The target was CutA, a divalent-cation tolerance protein, and the binder was a nanobody of 119 residues.

Target sequence: MKLIVYCTCPDKGVAETIAEMLVERRLAACVNILPQVQSIYRWQGQIEHDDEILLLIKSDVAHFESLREAIMAQHPYDLPEIIGVPVAAGHPEYLTWITNELTKS

Starting nanobody: QVQLQESGGGLVQPGGSLRLSCAASGFTFSSSRMYWVRQAPEKGLEWVSTISSDGSITYYKDSVKGRFTVSRDNAKNTLYLQMNSLKPEDAAQYYCATGPIHGSAPEYRGQGTQVTVSS

This is the structural model for those sequences.
Amino acid sequence: MKLIVYCTCPDKGVAETIAEMLVERRLAACVNILPQVQSIYRWQGQIEHDDEILLLIKSDVAHFESLREAIMAQHPYDLPEIIGVPVAAGHPEYLTWITNELTKS
Amino acid sequence: QVQLQESGGGLVQPGGSLRLSCAASGFTFSSSRMYWVRQAPEKGLEWVSTISSDGSITYYKDSVKGRFTVSRDNAKNTLYLQMNSLKPEDAAQYYCATGPIHGSAPEYRGQGTQVTVSS
């Protein structure tokens, strides 16, 4: 099963380092880097705003735990956002391309 | 109870240097990853630096790499941030922080110390 994995990073340098590592290790077929994501959350009773970078990571269920561990090893946060969303439908040749990139040796 | 107290802020000219300190108590400092985060007026919270529990691994925001150095002294339960070549965009309230972090908001932070950069 294909996954889109969401991961937020505190800046572009962290995002690029993680994205390149995931593709190099074939834990992701492709990573989109979305700049200028604003995170809004409650902290100590107050709504806070952060500027972050979002990674959209094309992978699958079989590689998720290795992908998660690899991100945690390089991410500066103790509790990084790493969430997988199942791909319900996709262009068949694109989905096949993802499989091929993750399984090449 | 986790307690963090920042000090060493102040007014400095562009190109100047400051060294921030953070005194920590109420937790096992030597086993904790530590962070520096900052907030300028009317801006969101911004991650600056992270240091591993033994100090062997450091992380920096791109805009401060080569200018800022994070360090720690586990015997004194103290975190440091050496800030060189300071720029007007570095002006902010600086917080040391620890605990699980979501976004740039770690679970625990101090009251902060103000850094002002002006001619």

The site on CutA included the loop from His75 to Leu79, strand residues Tyr41, Trp43, Glu48, Asp50 and Glu52, and a patch around Asp11. Numbering ran sequentially along each chain, not by an antibody scheme. Every structure was predicted, and every binding outcome was inferred from those predictions without any measurement.

Step 1 changed the nanobody's Thr50 to Gln in CDR2 and Ile101 to Met in CDR3. The start, which served as the first working design, had no reliable placement on CutA, so its contacts were unknown. The pair was expected to hurt. The variant's placement was also uncertain, leaving no structural explanation.

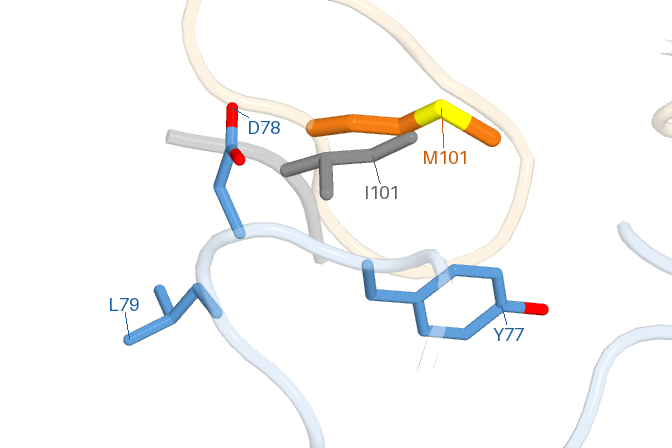
Ile101 to Met, with the old side chain in gray, the new one in orange, and target Tyr77, Asp78 and Leu79 in blue. These views use one predicted model apiece and draw its polar contacts as dashes; only those that persist from model to model count as bonds in the text.

Step 2 changed Gly103 to Lys and Ser104 to Gln in CDR3, where contacts were likewise unknown. These mutations were expected to hurt. Both added long polar side chains, but no trustworthy pose showed what they met.

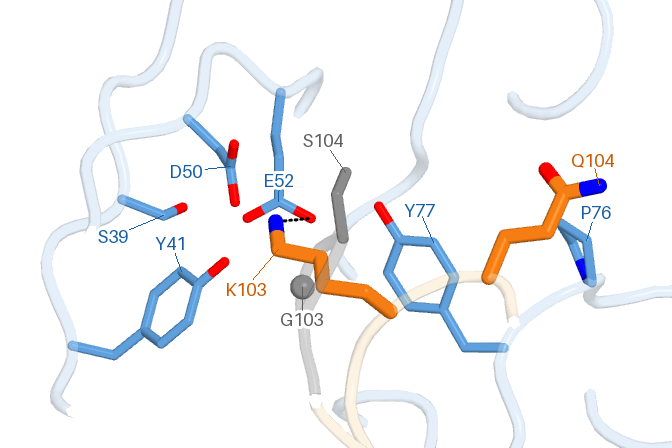
Gly103 to Lys and Ser104 to Gln, near target Tyr41, Asp50 and Glu52.

Step 3 tried Gly103 to Ala alone. The added methyl group was expected to hurt, for reasons the still unsettled pose could not reveal.

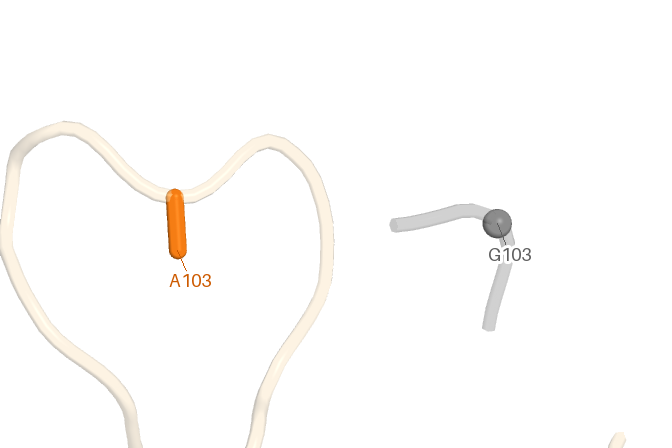
Gly103 to Ala, with the old binder laid onto the new pose and no target residue close enough to draw.

Step 4 changed Arg33 to Thr in CDR1 and Tyr59 to Ile in CDR2, neither with known partners. Giving up the positive charge and the aromatic ring together was expected to hurt. Contacts again could not be assigned, and the start remained the working design.

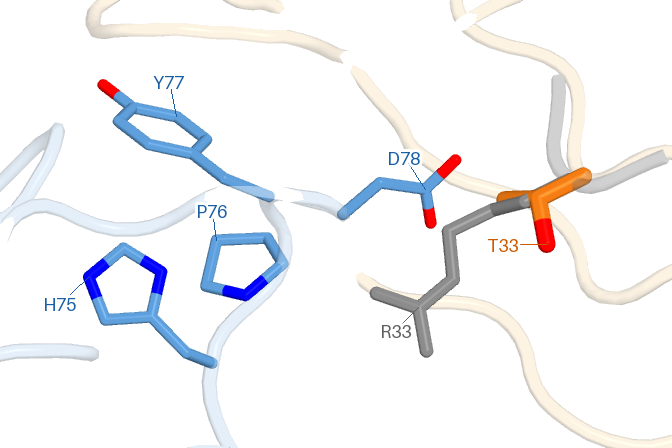
Arg33 to Thr, beside target His75 through Asp78.

Step 5 changed Pro100 to Met and Ser104 to Gly in the still unplaced CDR3. The pair was expected to help and became the working design, now with a defined pose. Met100 rested against target Tyr77, and its backbone hydrogen-bonded to the backbones of target Asp78 and Leu79. The Gly104 backbone bonded to target Asp50. Proline restricts the backbone and lacks an amide hydrogen, so replacing it may have allowed the loops to pair, though neither mutation was tested alone.

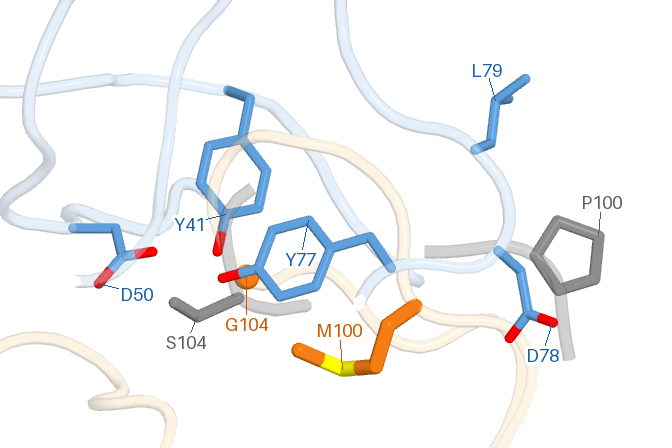
Pro100 to Met and Ser104 to Gly, with target Asp50, Tyr77, Asp78 and Leu79.

Step 6 combined Arg33 to Lys with Met100 to Gly. Arg33 had bonded to the target backbone at His75, Pro76 and Tyr77 and lain against Asp78, while Met100 had covered target Tyr77. The combination was expected to hurt. Lys33 bonded to the target backbone at Met72, His75 and Tyr77. Gly100 kept its bonds to target Asp78, but both it and framework Trp47 lacked the earlier packing against Tyr77, a plausible cost.

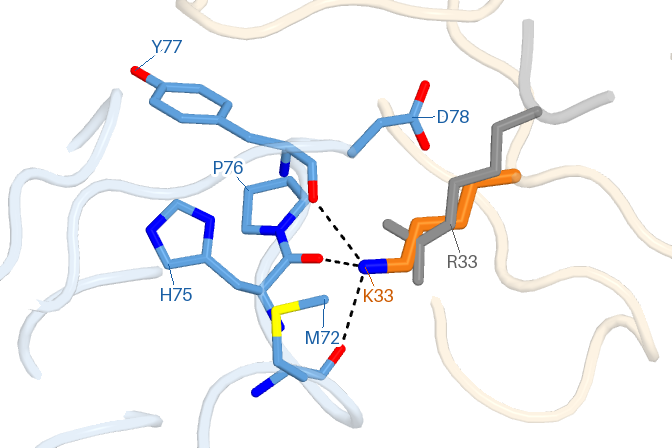
Arg33 to Lys, with target Met72 and His75 through Asp78.

Step 7 changed His102 to Tyr and Pro106 to Trp. His102 had bonded to target Glu81 and the Leu79 backbone, and the Pro106 backbone to target Trp43. The larger rings were expected to hurt. Those backbone bonds survived, but the Glu81 contact vanished, as did contacts from binder Trp47 to target Tyr77 and binder Gly103 to target Glu52. The extra bulk may have shifted the loop.

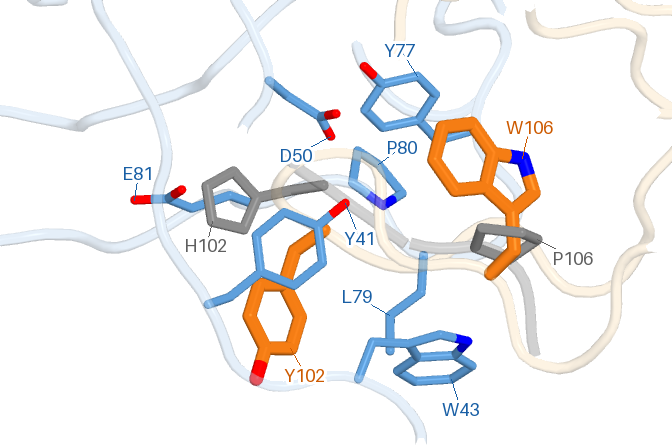
His102 to Tyr and Pro106 to Trp, with target Trp43, Leu79 and Glu81.

Step 8 changed Tyr59 to Asp, replacing a ring that leaned on target Pro76. This was expected to hurt. Asp59 only grazed target Val14 and Gln74, and binder Trp47 lost its packing against target Tyr77. A short, charged side chain probably suited the nonpolar proline ring poorly.

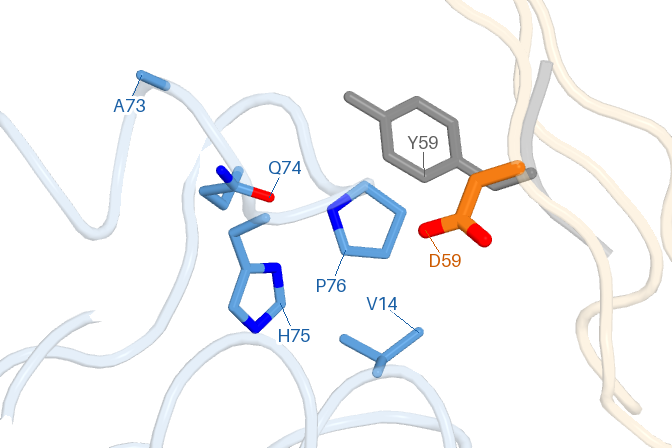
Tyr59 to Asp, near target Val14, Gln74 and Pro76.

Step 9 changed Gly99 to His, where the binder backbone bonded to target Asp78. Little difference was expected, and the working design kept glycine. His99 made the same bond and added no contact, suggesting that the backbone did the work here.

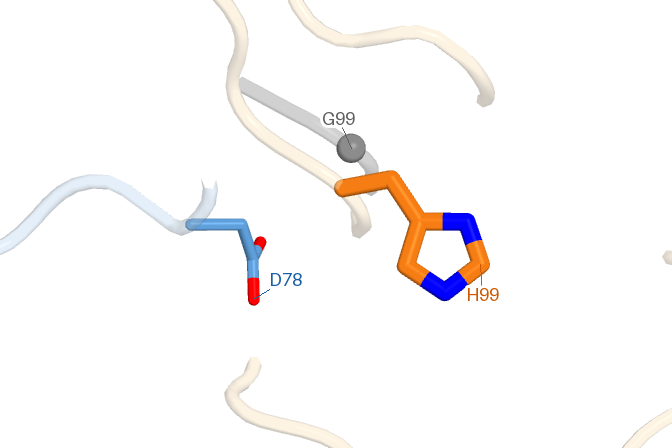
Gly99 to His, beside target Asp78.

Step 10 returned to the ring against target Pro76, changing Tyr59 to Asn. The mutation was expected neither to help nor to hurt, and was not kept. Asn59 still touched Pro76, as binder Tyr35 now did, although binder Trp47 again left target Tyr77. Since Asn and Asp are similar in size, charge was the likelier problem in step 8.

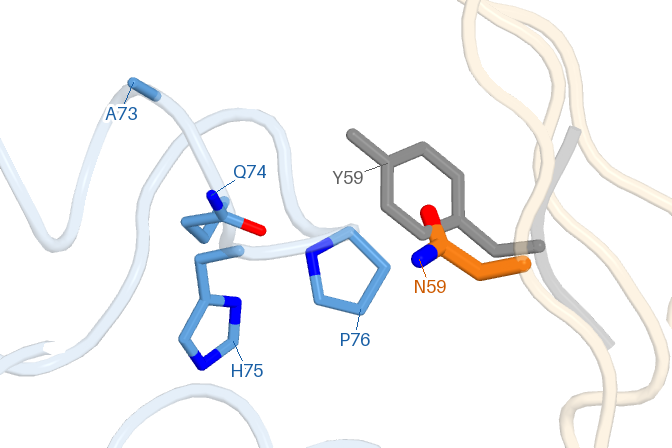
Tyr59 to Asn, near target Ala73 through Pro76.

Step 11 changed Met100 to Gly and Gly104 to Ser, whose target partners had included Tyr77 and Asp50, respectively. Together they were expected to hurt. Ser104 bonded to Asp50 and Gly100 retained its backbone bonds, but Tyr77 lost its contact with binder positions 100 and 47. As in step 6, lost packing around that ring seemed a likely cause.

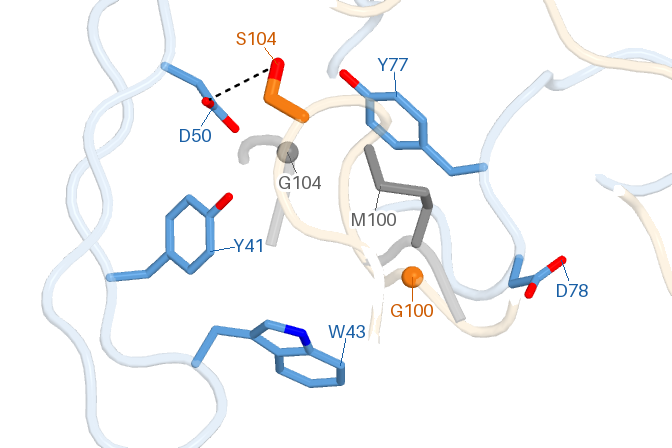
Met100 to Gly and Gly104 to Ser, with target Asp50, Tyr77 and Asp78.

Step 12 changed Ile101 to Leu at a nonpolar contact with target Leu79. This swap of isomers was expected to hurt. Leu101 reached both Leu79 and Trp43 of the target, so the contacts did not explain the result.

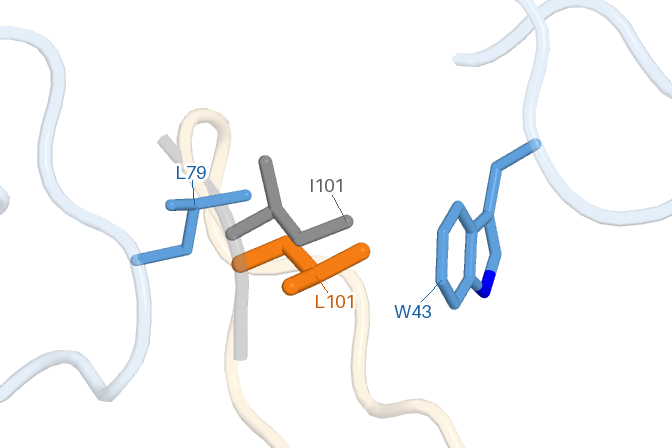
Ile101 to Leu, with target Trp43 and Leu79.

Step 13 changed Met100 to Gly and Ile101 to Gly, at side chains that met target Tyr77 and Leu79. The pair was expected to hurt, and the nanobody could no longer be placed reliably. Less hydrophobic surface and a more flexible loop could both have contributed.

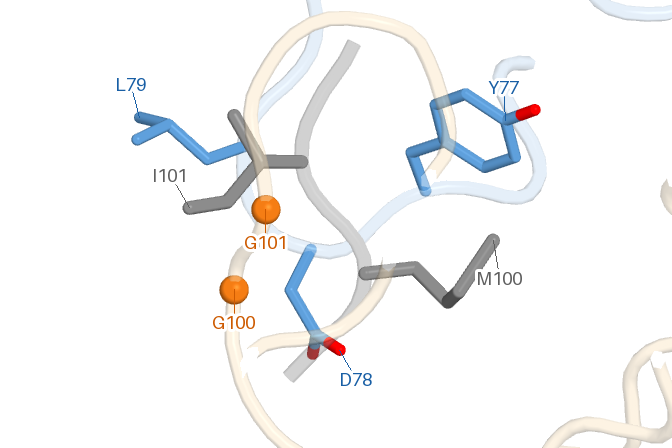
Met100 to Gly and Ile101 to Gly, with the variant laid onto the earlier pose beside target Tyr77, Asp78 and Leu79.

Step 14 changed Met100 to Phe and Ala105 to Leu. The methionine had lain against target Tyr77, and the alanine against target Tyr41 and Trp43. These mutations were expected to hurt badly, and no dependable pose remained. One or both replacements may have been too bulky for the space beside those rings.

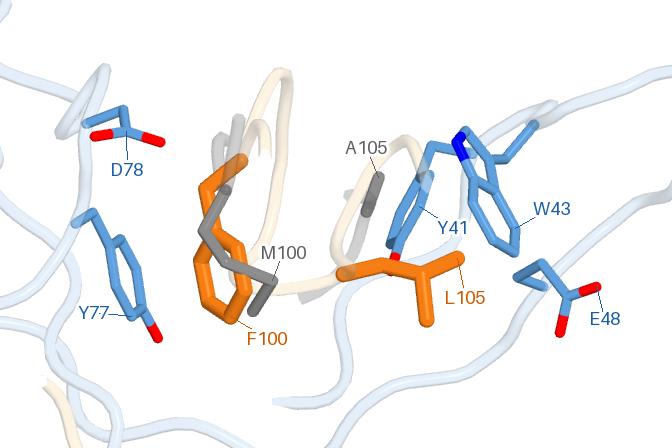
Met100 to Phe and Ala105 to Leu, with target Tyr41, Trp43 and Tyr77.

Step 15 paired Tyr59 to Asn with Gly103 to Trp. Tyr59 had touched target Pro76, and the Gly103 backbone had bonded to target Tyr41 and Glu52. The change was expected to hurt. Trp103 spread over target Pro10 and Asp50 through Glu52, but Asn59 made only glancing contact, and binder Tyr35, Trp47 and Met100 all came off target Tyr77. Because Asn59 alone had been neutral, the tryptophan probably caused the disruption.

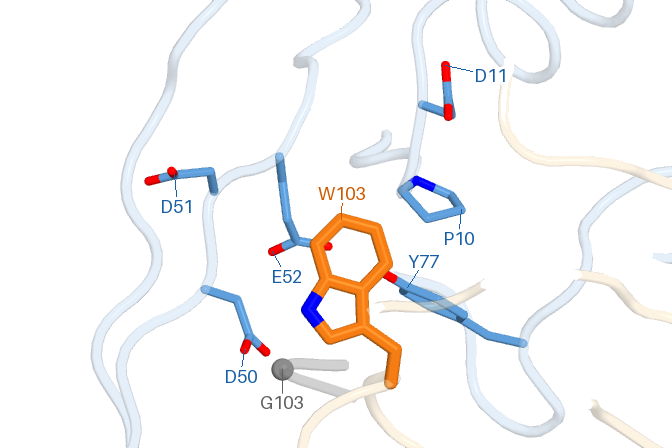
Gly103 to Trp, with the old binder laid onto the new pose near target Pro10, Asp50, Glu52 and Tyr77.

Step 16 changed Gly103 to Ala and Pro106 to Ala. The glycine backbone had bonded to target Tyr41 and Glu52, and the proline backbone to target Trp43. This pair was expected to help greatly and joined the working design. The Ala103 backbone bonded to target Asp50 and Tyr77, Ala106 kept the Trp43 bond, and binder His102 stopped packing against target Glu81. The loop may have settled into a better-fitting shape. Neither mutation could take sole credit, and Ala103 alone had fared worse in the starting background.

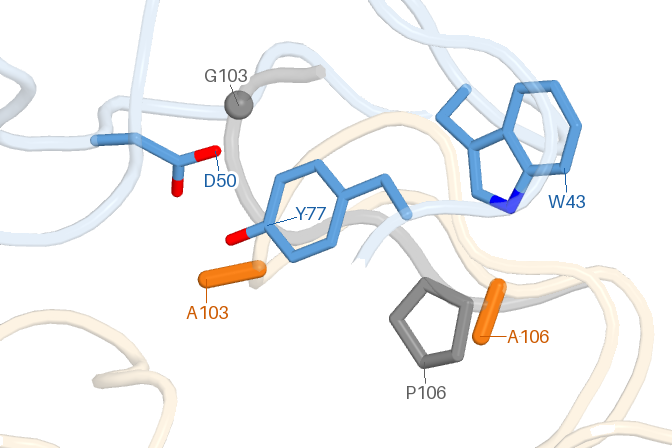
Gly103 to Ala and Pro106 to Ala, with the old binder laid onto the new pose near target Trp43, Asp50 and Tyr77.

Step 17 changed Gly104 to Ser, the starting residue, where the backbone had bonded to target Tyr41 and Asp50. The mutation was expected to help and was kept. Ser104 touched target Glu48 and bonded to Asp50 through both backbone and side chain. That may have outweighed a lost backbone bond from binder Met100 to target Leu79 and the approach of binder Asp62 to the like-charged target Glu16. Serine had also appeared in poorer designs, so its value probably depended on the surrounding loop.

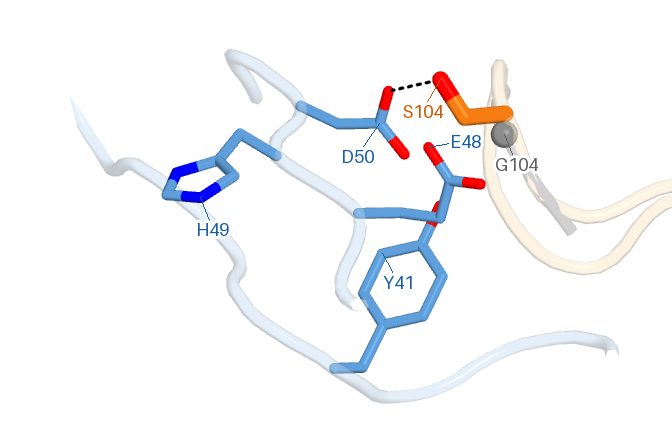
Gly104 to Ser, with target Tyr41, Glu48 and Asp50.

The design from step 17 ranked best in the series, with a confidently modelled interface and predicted binding far better than the start's. Its net mutations were Pro100 to Met, Gly103 to Ala and Pro106 to Ala.

Final nanobody: QVQLQESGGGLVQPGGSLRLSCAASGFTFSSSRMYWVRQAPEKGLEWVSTISSDGSITYYKDSVKGRFTVSRDNAKNTLYLQMNSLKPEDAAQYYCATGMIHASAAEYRGQGTQVTVSS

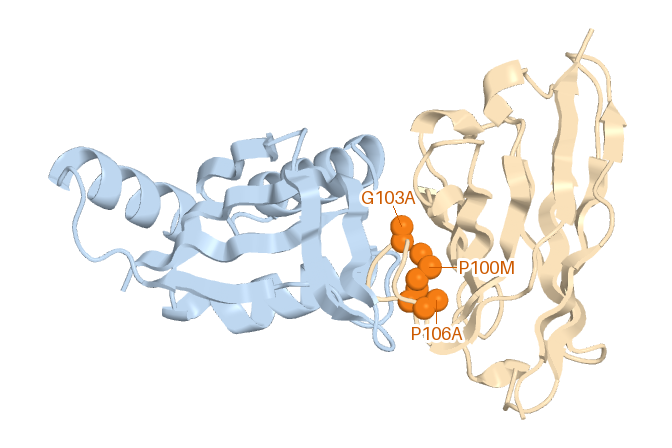
The final complex, with the target in pale blue, the binder in pale orange and side chains that differ from the start as orange spheres.

Overall, the predictions favored a binder that enclosed the target's His75 to Leu79 loop. Binder Arg33, Tyr35 and Thr50 supplied hydrogen bonds to its backbone, Trp47 covered target Pro76 and Tyr77, and binder Lys61 formed a salt bridge with nearby target Asp11. The preferred binder side chains were a flexible, nonpolar Met at 100 against Tyr77, Ile at 101 against Trp43 and Leu79, and an uncharged Tyr or Asn at 59 against Pro76.

Along the target's strands, the predictions favored small CDR3 residues that bonded through their backbones: Ala at 103, 105 and 106, with Ser at 104 also offering a hydroxyl to target Asp50. They disfavored Asp at binder position 59 and Leu at 101. On the weaker evidence of paired mutations, they also disfavored Gly, Pro or Phe at 100, replacement of Arg33 or His102, and bulky side chains from 103 to 106.